Student: The target is arylamine N-acetyltransferase 1-like, from Comatulida: MLSYDDAKQFLEKILHIENFEKMFRENKLELLRDILRRYIHVEPFQGISSMSTKPEDRHLLTFEEIKQDMFARRGGLCYATNRFINVLLNTIGYDVYHNGCTVLNNHNSHLCNIARDLTKPGDLHLVDAGMAFPSWDPIPLDFENESPVYHVGFLYFKFVRKDNTILRLHKHDKRYDFPVNIDSKAWHQFWEMTTEPLAIESFHAMMTGIYTVPGIHKIPFLERITCVAFAEDKLIAIKDSTFLFENNDHQLEVREITTRTELVSTFLAYFPQFPLDMVEAAIDVAQSLKFDKNNFEDKTLQ

The starting minibinder is: SEQLQRAFRIFDSLVQNTDDPDAAKLAADGFFLYLELMREYGLGDPDEIDALRAEFLARYNAKFGPYR

Here is the predicted structure of the unmutated complex.
Amino acid sequence: MLSYDDAKQFLEKILHIENFEKMFRENKLELLRDILRRYIHVEPFQGISSMSTKPEDRHLLTFEEIKQDMFARRGGLCYATNRFINVLLNTIGYDVYHNGCTVLNNHNSHLCNIARDLTKPGDLHLVDAGMAFPSWDPIPLDFENESPVYHVGFLYFKFVRKDNTILRLHKHDKRYDFPVNIDSKAWHQFWEMTTEPLAIESFHAMMTGIYTVPGIHKIPFLERITCVAFAEDKLIAIKDSTFLFENNDHQLEVREITTRTELVSTFLAYFPQFPLDMVEAAIDVAQSLKFDKNNFEDKTLQ
Amino acid sequence: SEQLQRAFRIFDSLVQNTDDPDAAKLAADGFFLYLELMREYGLGDPDEIDALRAEFLARYNAKFGPYR
């Protein structure tokens, strides 16, 4: 699936981690932390690759397609980003398995990872590089009732045990104000996970729907542009015609994009790894832009 | 390359179609960032990148004065 040489190439050439074999021997936790943070900074969360694919050609991605996307720094949806890092980490000697998450009552609509035996025999750490809200660090799952509060940029999050599951809770998450009625002053549930190992096939039915059926389960990734990345732990995001970015004070700034040309230029400036034809095809498909994409086509581009 | 040429035209149109110097500067900042990242990622001929930067800058300066 992924050869050791491919894993080495990705770590050295894409993530710029030299001497990872020495780091693995000396401090597995610190290497994993470094891999995860660099991976999050390189690989955007985005649905535009799927939006730009002709409907009849849409399919659940093969691992080879996922591998090609990650080497091109294109990222993808959680299935792609978390599947690739799972295979990468196992190839270099970590013990990492998939676990399932429920998002808005959609079972296994988010795929996660748990590392075993990372710092001591029997421990578990969440490793989540997917969605617009990664874990940033391996999260130890040794807490009795709730984890410490984590704070990355503008976002506060924590994990809470409930019956046989673990909830991820957010506070001050402005990215969730649409279309969910969330009290921003309180903790609210982002997802709910179980920790049992799941084979990748356990996700295939839900993920095939997400990749091929627009609007399935009210999941917007084939209908609305979403592209999220992090630069030095600061958010940069394009959601349809809205550009969000985190300033040096960790406040989210919003710029509304008013023309197709401006939207394309924003993609080029912050996500140059996307072929221009891919960006334009995704814009053609997008259903909720604040500008009439048919009325301001820039004639100089023809 | 065709992608670099199309990107040039996109950013240039933002500069040429506005009278607002703040909007023009934002477009220029975006184009220079685009070219910097394309070079860093190895996604274009460096000589073409340099030529397009010089042409864009000349056109920007002709309309808005020296880029800062």
């Amino acid at each position: 699936m992924l050869s050791y040489d491919d894993a080495k190439q990705f770590l050295e050439k894409i993530l710029h981690i030299e001497n990872f074999e020495k780091m693995f021997r000396e401090n597995k936790l610190e290497l994993l932390r470094d891999i995860l943070r660099r991976y999050i900074h390189v690989e955007p969360f985005q649905g535009i690759s799927s939006m730009s694919t002709k409907p009849e050609d849409r399919h659940l991605l093969t691992f080879e397609e996922i591998k090609q996307d990650m080497f091109a720094r294109r990222g993808g949806l959680c299935y792609a980003t978390n599947r690739f890092i799972n295979v990468l980490l196992n190839t270099i000697g970590y013990d990492v398995y998939h676990n399932g998450c429920t998002v808005l009552n959609n079972h296994n609509s988010h795929l996660c990872n748990i590392a075993r035996d990372l710092t001591k025999p029997g421990d578990l750490h969440l490793v989540d590089a997917g969605m617009a809200f990664p874990s940033w660090d391996p999260i130890p799952l040794d807490f009795e009732n709730e984890s410490p509060v984590y704070h990355v940029g503008f976002l506060y999050f924590k994990f809470v045990r409930k019956d046989n599951t673990i909830l991820r809770l957010h506070k001050h998450d402005k990215r969730y104000d649409f279309p969910v009625n969330i009290d921003s002053k309180a903790w609210h549930q982002f997802w709910e996970m179980t920790t049992e190992p799941l084979a990748i096939e356990s996700f295939h039915a839900m993920m095939t729907g997400i990749y091929t059926v627009p609007g399935i389960h009210k999941i917007p990734f084939l209908e609305r542009i979403t592209c999220v990345a992090f630069a030095e732990d600061k958010l940069i995001a394009i959601k349809d015609s809205t550009f969000l970015f985190e300033n040096n004070d960790h406040q989210l700034e919003v710029r509304e994009i008013t023309t197709r040309t401006e939207l394309v230029s924003t993609f080029l400036a912050y996500f140059p790894q996307f072929p221009l034809d891919m960006v334009e095809a995704a814009i053609d498909v997008a259903q909720s832009l604040k500008f009439d994409k048919n009325n301001f086509e820039d004639k100089t581009l023809q | 390359s065709e992608q670099l040429q199309r990107a040039f035209r996109i950013f240039d149109s933002l500069v040429q179609n506005t009278d607002d110097p703040d909007a023009a500067k934002l477009a220029a900042d975006g184009f220079f960032l685009y070219l910097e990242l394309m070079r860093e990622y190895g996604l274009g001929d460096p000589d073409e990148i340099d030529a397009l930067r010089a042409e864009f800058l000349a056109r920007y300066n002709a309309k808005f004065g020296p880029y800062r």

Every structure and binding outcome here is a computer prediction, not a measurement.

What's the binding verdict on glutamate in place of the binder's Gly30?

Tutor: Unfavorable: much weaker predicted binding. Gly30, in the binder's second helix, only grazes the target's Ala269, and with glutamate the binder finds no convincing placement. A larger, charged side chain may be hard to accommodate in this design. The starting sequence remains the current lead.

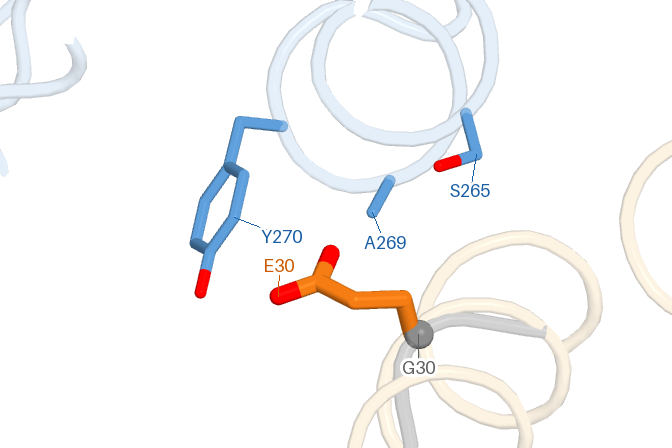
Glutamate (orange) in place of binder Gly30 (gray), overlaid on the earlier pose, with target Ser265, Ala269 and Tyr270 in blue. The close-ups each come from a single predicted structure, whose polar contacts are dashed; the text follows the consensus of the predictions, so the two can differ.

Student: Is lysine in place of Leu37, together with tryptophan in place of Tyr41, likely to harm binding?

Tutor: No, the pair is predicted to be beneficial. Binder position 37 rests against the target's Pro272 before and after. Tryptophan keeps the tyrosine's contacts with target Arg73 and Pro272 and adds Gln273. Its broader ring may cover more surface, but this candidate cannot separate the two swaps. Both enter the current lead.

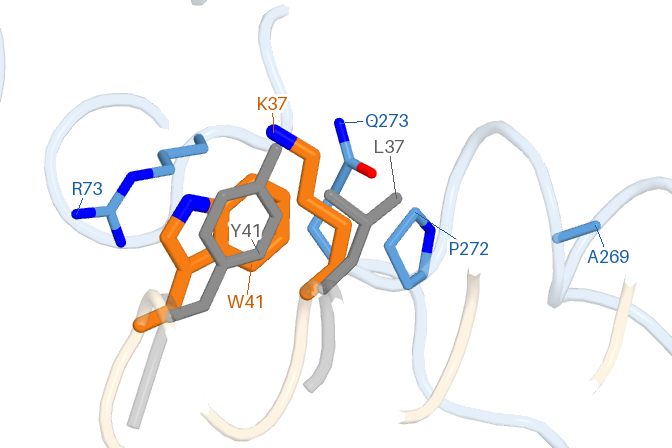
Lysine and tryptophan in place of binder Leu37 and Tyr41, with target Arg73, Pro272 and Gln273.

Student: Label phenylalanine in place of the binder's Gln3 as gain, loss or neutral.

Tutor: A predicted loss. Gln3, in the first helix, hydrogen-bonds to the target backbone at Phe274 and Leu276 and lies against Pro275 and Leu276. A phenyl ring cannot make those bonds, and it finds no lasting contact instead. The swap is dropped.

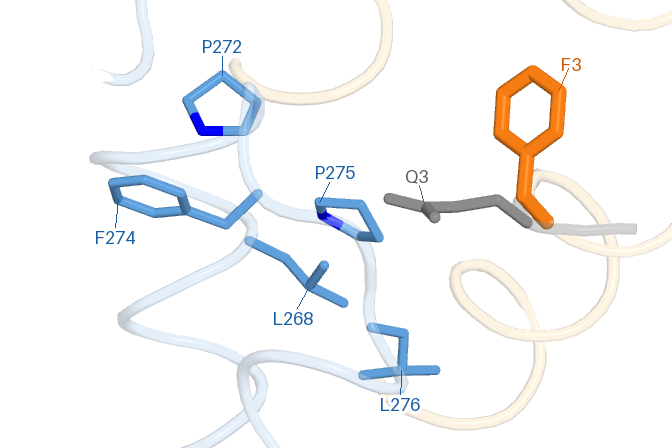
Phenylalanine in place of binder Gln3, with target Phe274, Pro275 and Leu276.

Student: Do glutamine in place of Leu26 and asparagine in place of Lys37 push the binder's affinity up or down?

Tutor: Down, as modelled. Leu26 only brushes the target's Arg255, whereas glutamine leans on it and hydrogen-bonds to it. Asparagine keeps the contact with target Pro272 and bonds to the backbone of Ala269. Elsewhere, binder Gln3 loses target Pro275. The new bonds may not repay the cost of taking polar groups out of water, but neither swap can be blamed alone. Neither is kept.

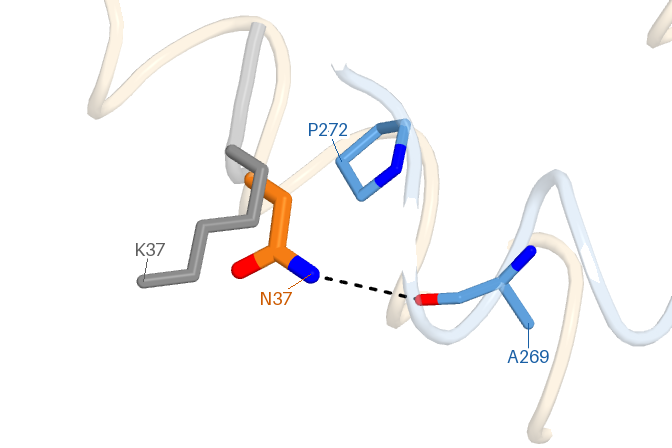
Asparagine in place of binder Lys37, with target Ala269 and Pro272.

Student: Does tryptophan in place of the binder's Arg6 compromise recognition of the target?

Tutor: Yes, predicted recognition suffers. Both side chains touch the target's Leu276 from the first helix, but only arginine forms salt bridges with its Asp277 and Glu280. A neutral ring seems a poor substitute beside that acidic pair, so Arg6 stays.

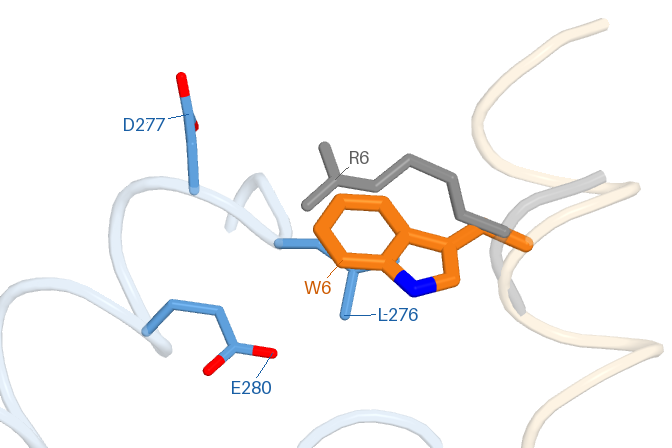
Tryptophan in place of binder Arg6, with target Leu276, Asp277 and Glu280.

Student: Would you expect glutamate in place of Gln3 to loosen the binder's hold?

Tutor: No, it is expected to tighten it. Glutamate keeps the packing and backbone hydrogen bond with the target's Leu276, while giving up Phe274 and Pro275. A carboxylate may accept that bond more strongly, though the contacts alone don't explain the gain. Glu3 joins the current lead.

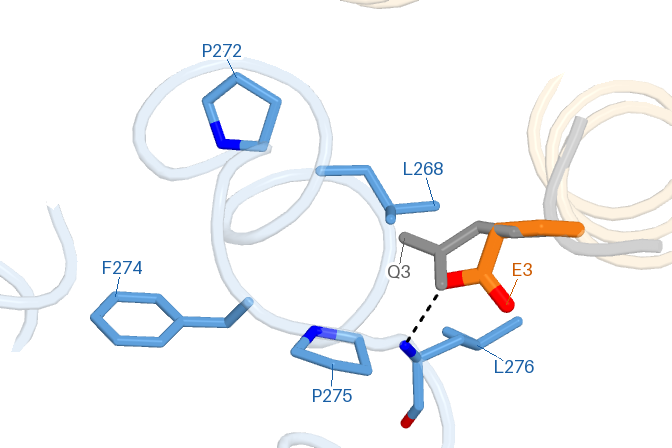
Glutamate in place of binder Gln3, with target Phe274, Pro275 and Leu276.

Student: What's the verdict on phenylalanine in place of the binder's Gly30?

Tutor: Unfavorable: computed binding is far weaker. Where glycine hardly reaches the target's Ala269, the ring presses on Thr266, Ala269 and Tyr270. However, binder Ile10 loses target Ser265, and binder Leu14 loses target Glu262. The rigid ring may prop the first helix away from the target. The current lead is unchanged.

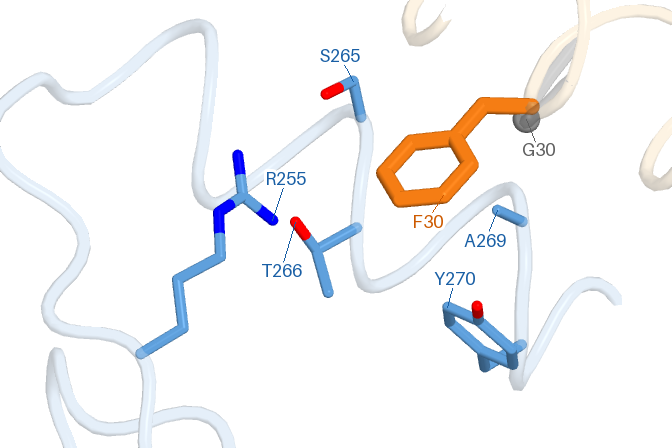
Phenylalanine in place of binder Gly30, with target Thr266, Ala269 and Tyr270.

Student: Is valine in place of the binder's Tyr34 likely to be harmful?

Tutor: Yes, it is predicted to be very harmful. Tyr34, in the second helix, lies across the target's Leu268 and Pro272, and with valine no reliable binding arrangement emerges. Valine is probably too short to span that patch, and its branched shape is less suited to a helix. Tyr34 stays.

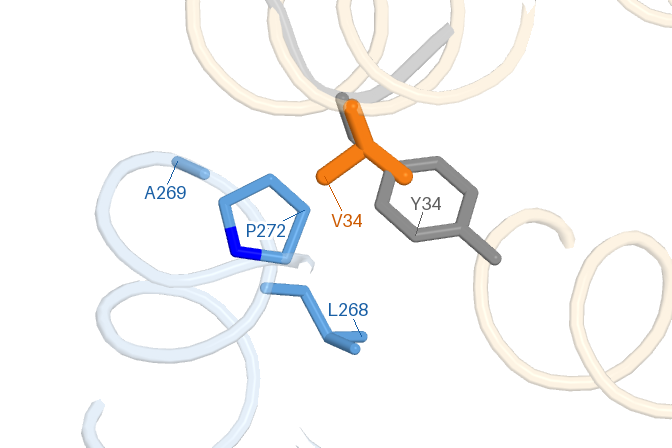
Valine in place of binder Tyr34, overlaid on the earlier pose, with target Leu268 and Pro272.

Student: Is glutamate in place of the binder's Ala7 a gain, a loss or neutral?

Tutor: A large predicted loss. Ala7, in the first helix, just skims the target's Leu268, and the glutamate candidate cannot be placed on the target with confidence. A longer, charged group plausibly fits badly beside that hydrophobic residue. Alanine is retained.

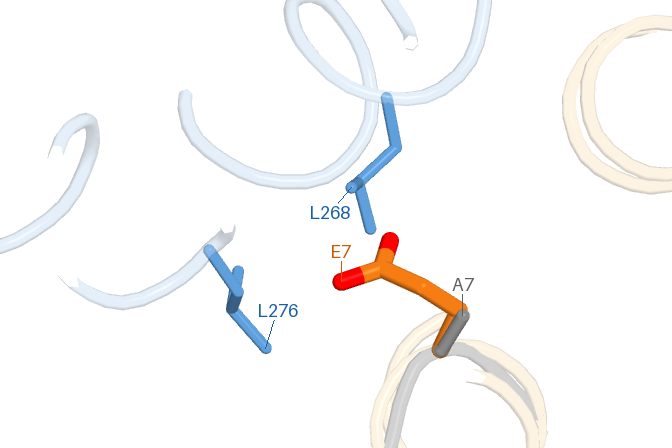
Glutamate in place of binder Ala7, overlaid on the earlier pose, with target Leu268 and Leu276.

Student: In your opinion, does phenylalanine in place of Leu14 move the binder's affinity up or down?

Tutor: Sharply down, in the prediction. Leu14, in the first helix, sits against the target's Thr261 and Glu262, and phenylalanine keeps only Glu262. Binder Ile10 picks up target Val264, and binder Asn17 picks up target Phe296, which suggests that the ring shifts the helix into a poorer fit. Leu14 stays.

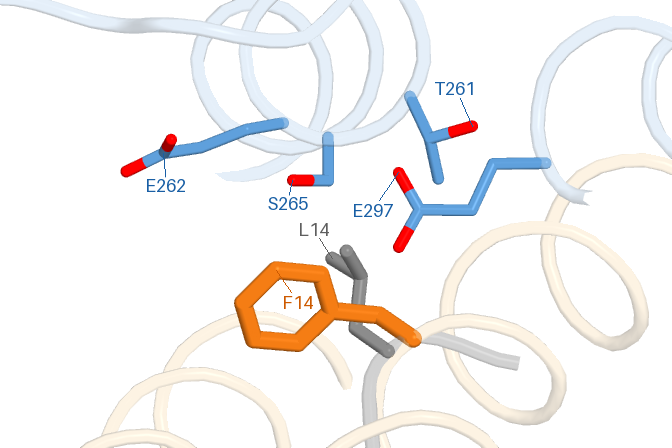
Phenylalanine in place of binder Leu14, with target Thr261 and Glu262.

Student: On the current lead, does glutamate in place of Gly30 compromise recognition?

Tutor: No, predicted recognition improves. Glycine's faint touch on the target's Ala269 gives way to packing against Ala269 and Tyr270 and a salt bridge with Arg255. That charge pairing probably outweighs binder Leu14 losing target Glu262, and Glu30 is carried forward.

The same swap fares very badly in the starting design, which lacks Glu3, Lys37 and Trp41. Those residues may steady the binder enough for glutamate to find its partner, though the contacts don't establish this. A swap's effect can depend on the sequence around it.

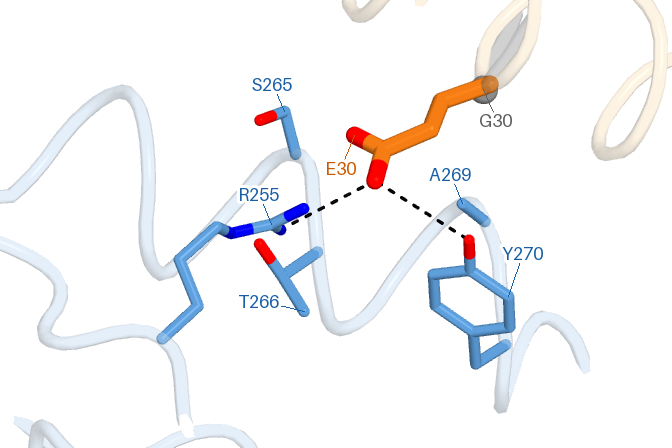
Glutamate in place of binder Gly30, with target Arg255, Ala269 and Tyr270.

Student: Would glutamate in place of both Arg6 and Leu33 loosen the binder's hold?

Tutor: Yes, the modelled hold loosens greatly. Binder position 6 still touches the target's Leu276 but loses its salt bridges, and now brings negative charge near Asp277 and Glu280. In the second helix, Leu33 covers target Ala269 and Tyr270, while glutamate scarcely reaches Ala269. Repulsion and lost packing could both contribute, and neither swap is kept.

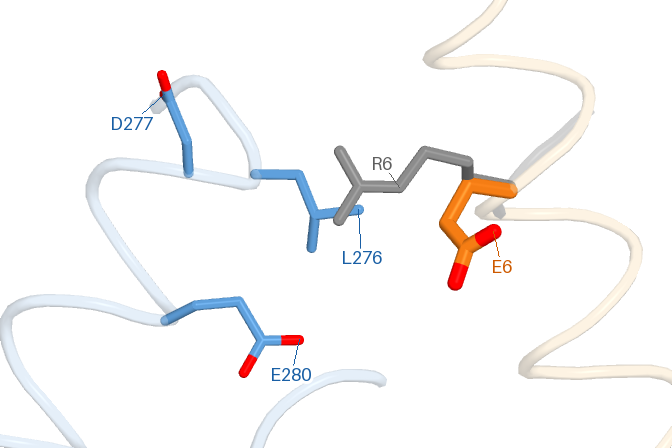
Glutamate in place of binder Arg6, with target Leu276, Asp277 and Glu280.

Student: What's the verdict on tyrosine back in place of the binder's Trp41?

Tutor: Unfavorable: weaker predicted binding. Here both rings touch the target's Arg73, Pro272 and Gln273, so the partners don't explain the difference, although tryptophan may cover them more fully. This candidate isolates position 41 and supports a benefit from tryptophan itself, which stays.

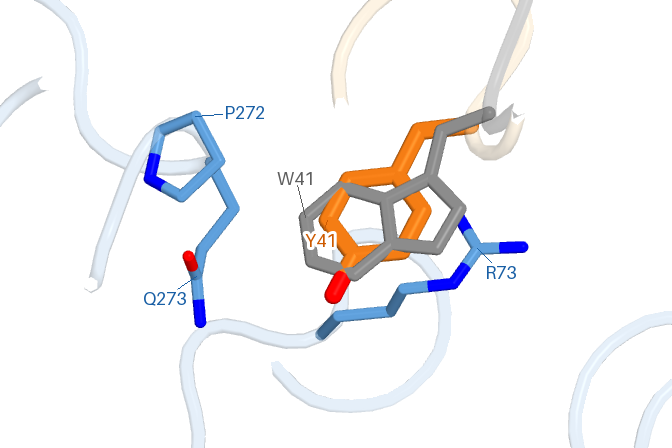
Tyrosine in place of binder Trp41, with target Arg73, Pro272 and Gln273.

Student: Is phenylalanine in place of the binder's Leu26 likely to hurt?

Tutor: Yes, it is predicted to be harmful. In the current lead, Leu26 rests on the target's Arg255 from the second helix. Phenylalanine does too, but binder Glu30 loses target Tyr270, perhaps because the ring crowds it from one helical turn away. Leucine is retained.

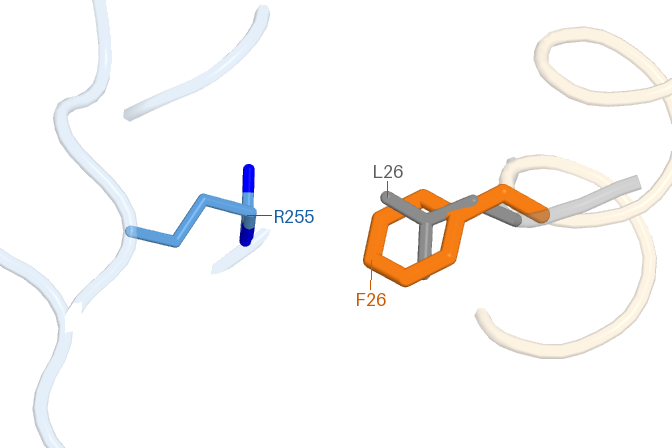
Phenylalanine in place of binder Leu26, with target Arg255.

Student: Label methionine in place of the binder's Tyr34 as gain, loss or neutral.

Tutor: A computed loss. Methionine keeps the tyrosine's contact with target Leu268 but misses Pro272, and binder Ile10 loses target Leu276. A flexible hydrophobic chain seems to do only part of the ring's job, so the swap is dropped.

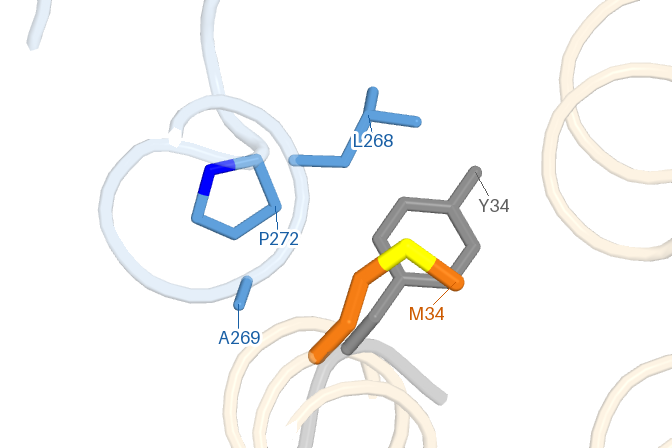
Methionine in place of binder Tyr34, with target Leu268 and Pro272.

Student: Which design comes out best overall?

Tutor: The one with glutamate in place of both Gln3 and Gly30, lysine in place of Leu37 and tryptophan in place of Tyr41. It is predicted to bind far better than the start, and its interface is modelled with confidence.

Its sequence is: SEELQRAFRIFDSLVQNTDDPDAAKLAADEFFLYLEKMREWGLGDPDEIDALRAEFLARYNAKFGPYR

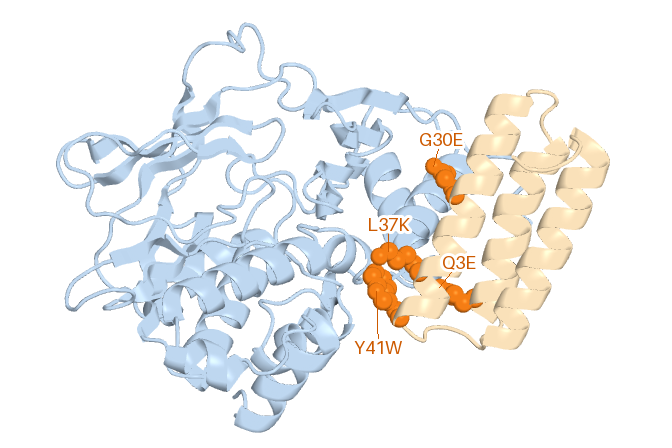
The final complex, with the target pale blue, the binder pale orange and side chains that differ from the start as orange spheres.

Student: What does this target want from a binder?

Tutor: On the binder's first helix, the predictions favor glutamate at position 3, bonding to the target's Leu276 backbone, and arginine at 6, facing target Asp277 and Glu280. They also favor a small residue at 7 and leucine at 14, against target Thr261. Binder Ile10 and Phe11 supply packing around target Ser265, though no candidate varies them.

On the second helix, they favor leucine at 26 and, with the other retained swaps present, glutamate at 30, both meeting target Arg255. Binder Leu33 covers target Ala269 and Tyr270. Aromatic rings are preferred around target Pro272, with tyrosine at 34 and tryptophan at 41. Binder Lys37 touches that proline too, but its own contribution is unresolved.

The predictions argue against phenylalanine at binder positions 3, 14, 26 or 30, glutamate at 7, removing the positive charge at 6, and trading the ring at 34 for a smaller side chain. New contacts are not enough in themselves, particularly when they come at the expense of existing packing.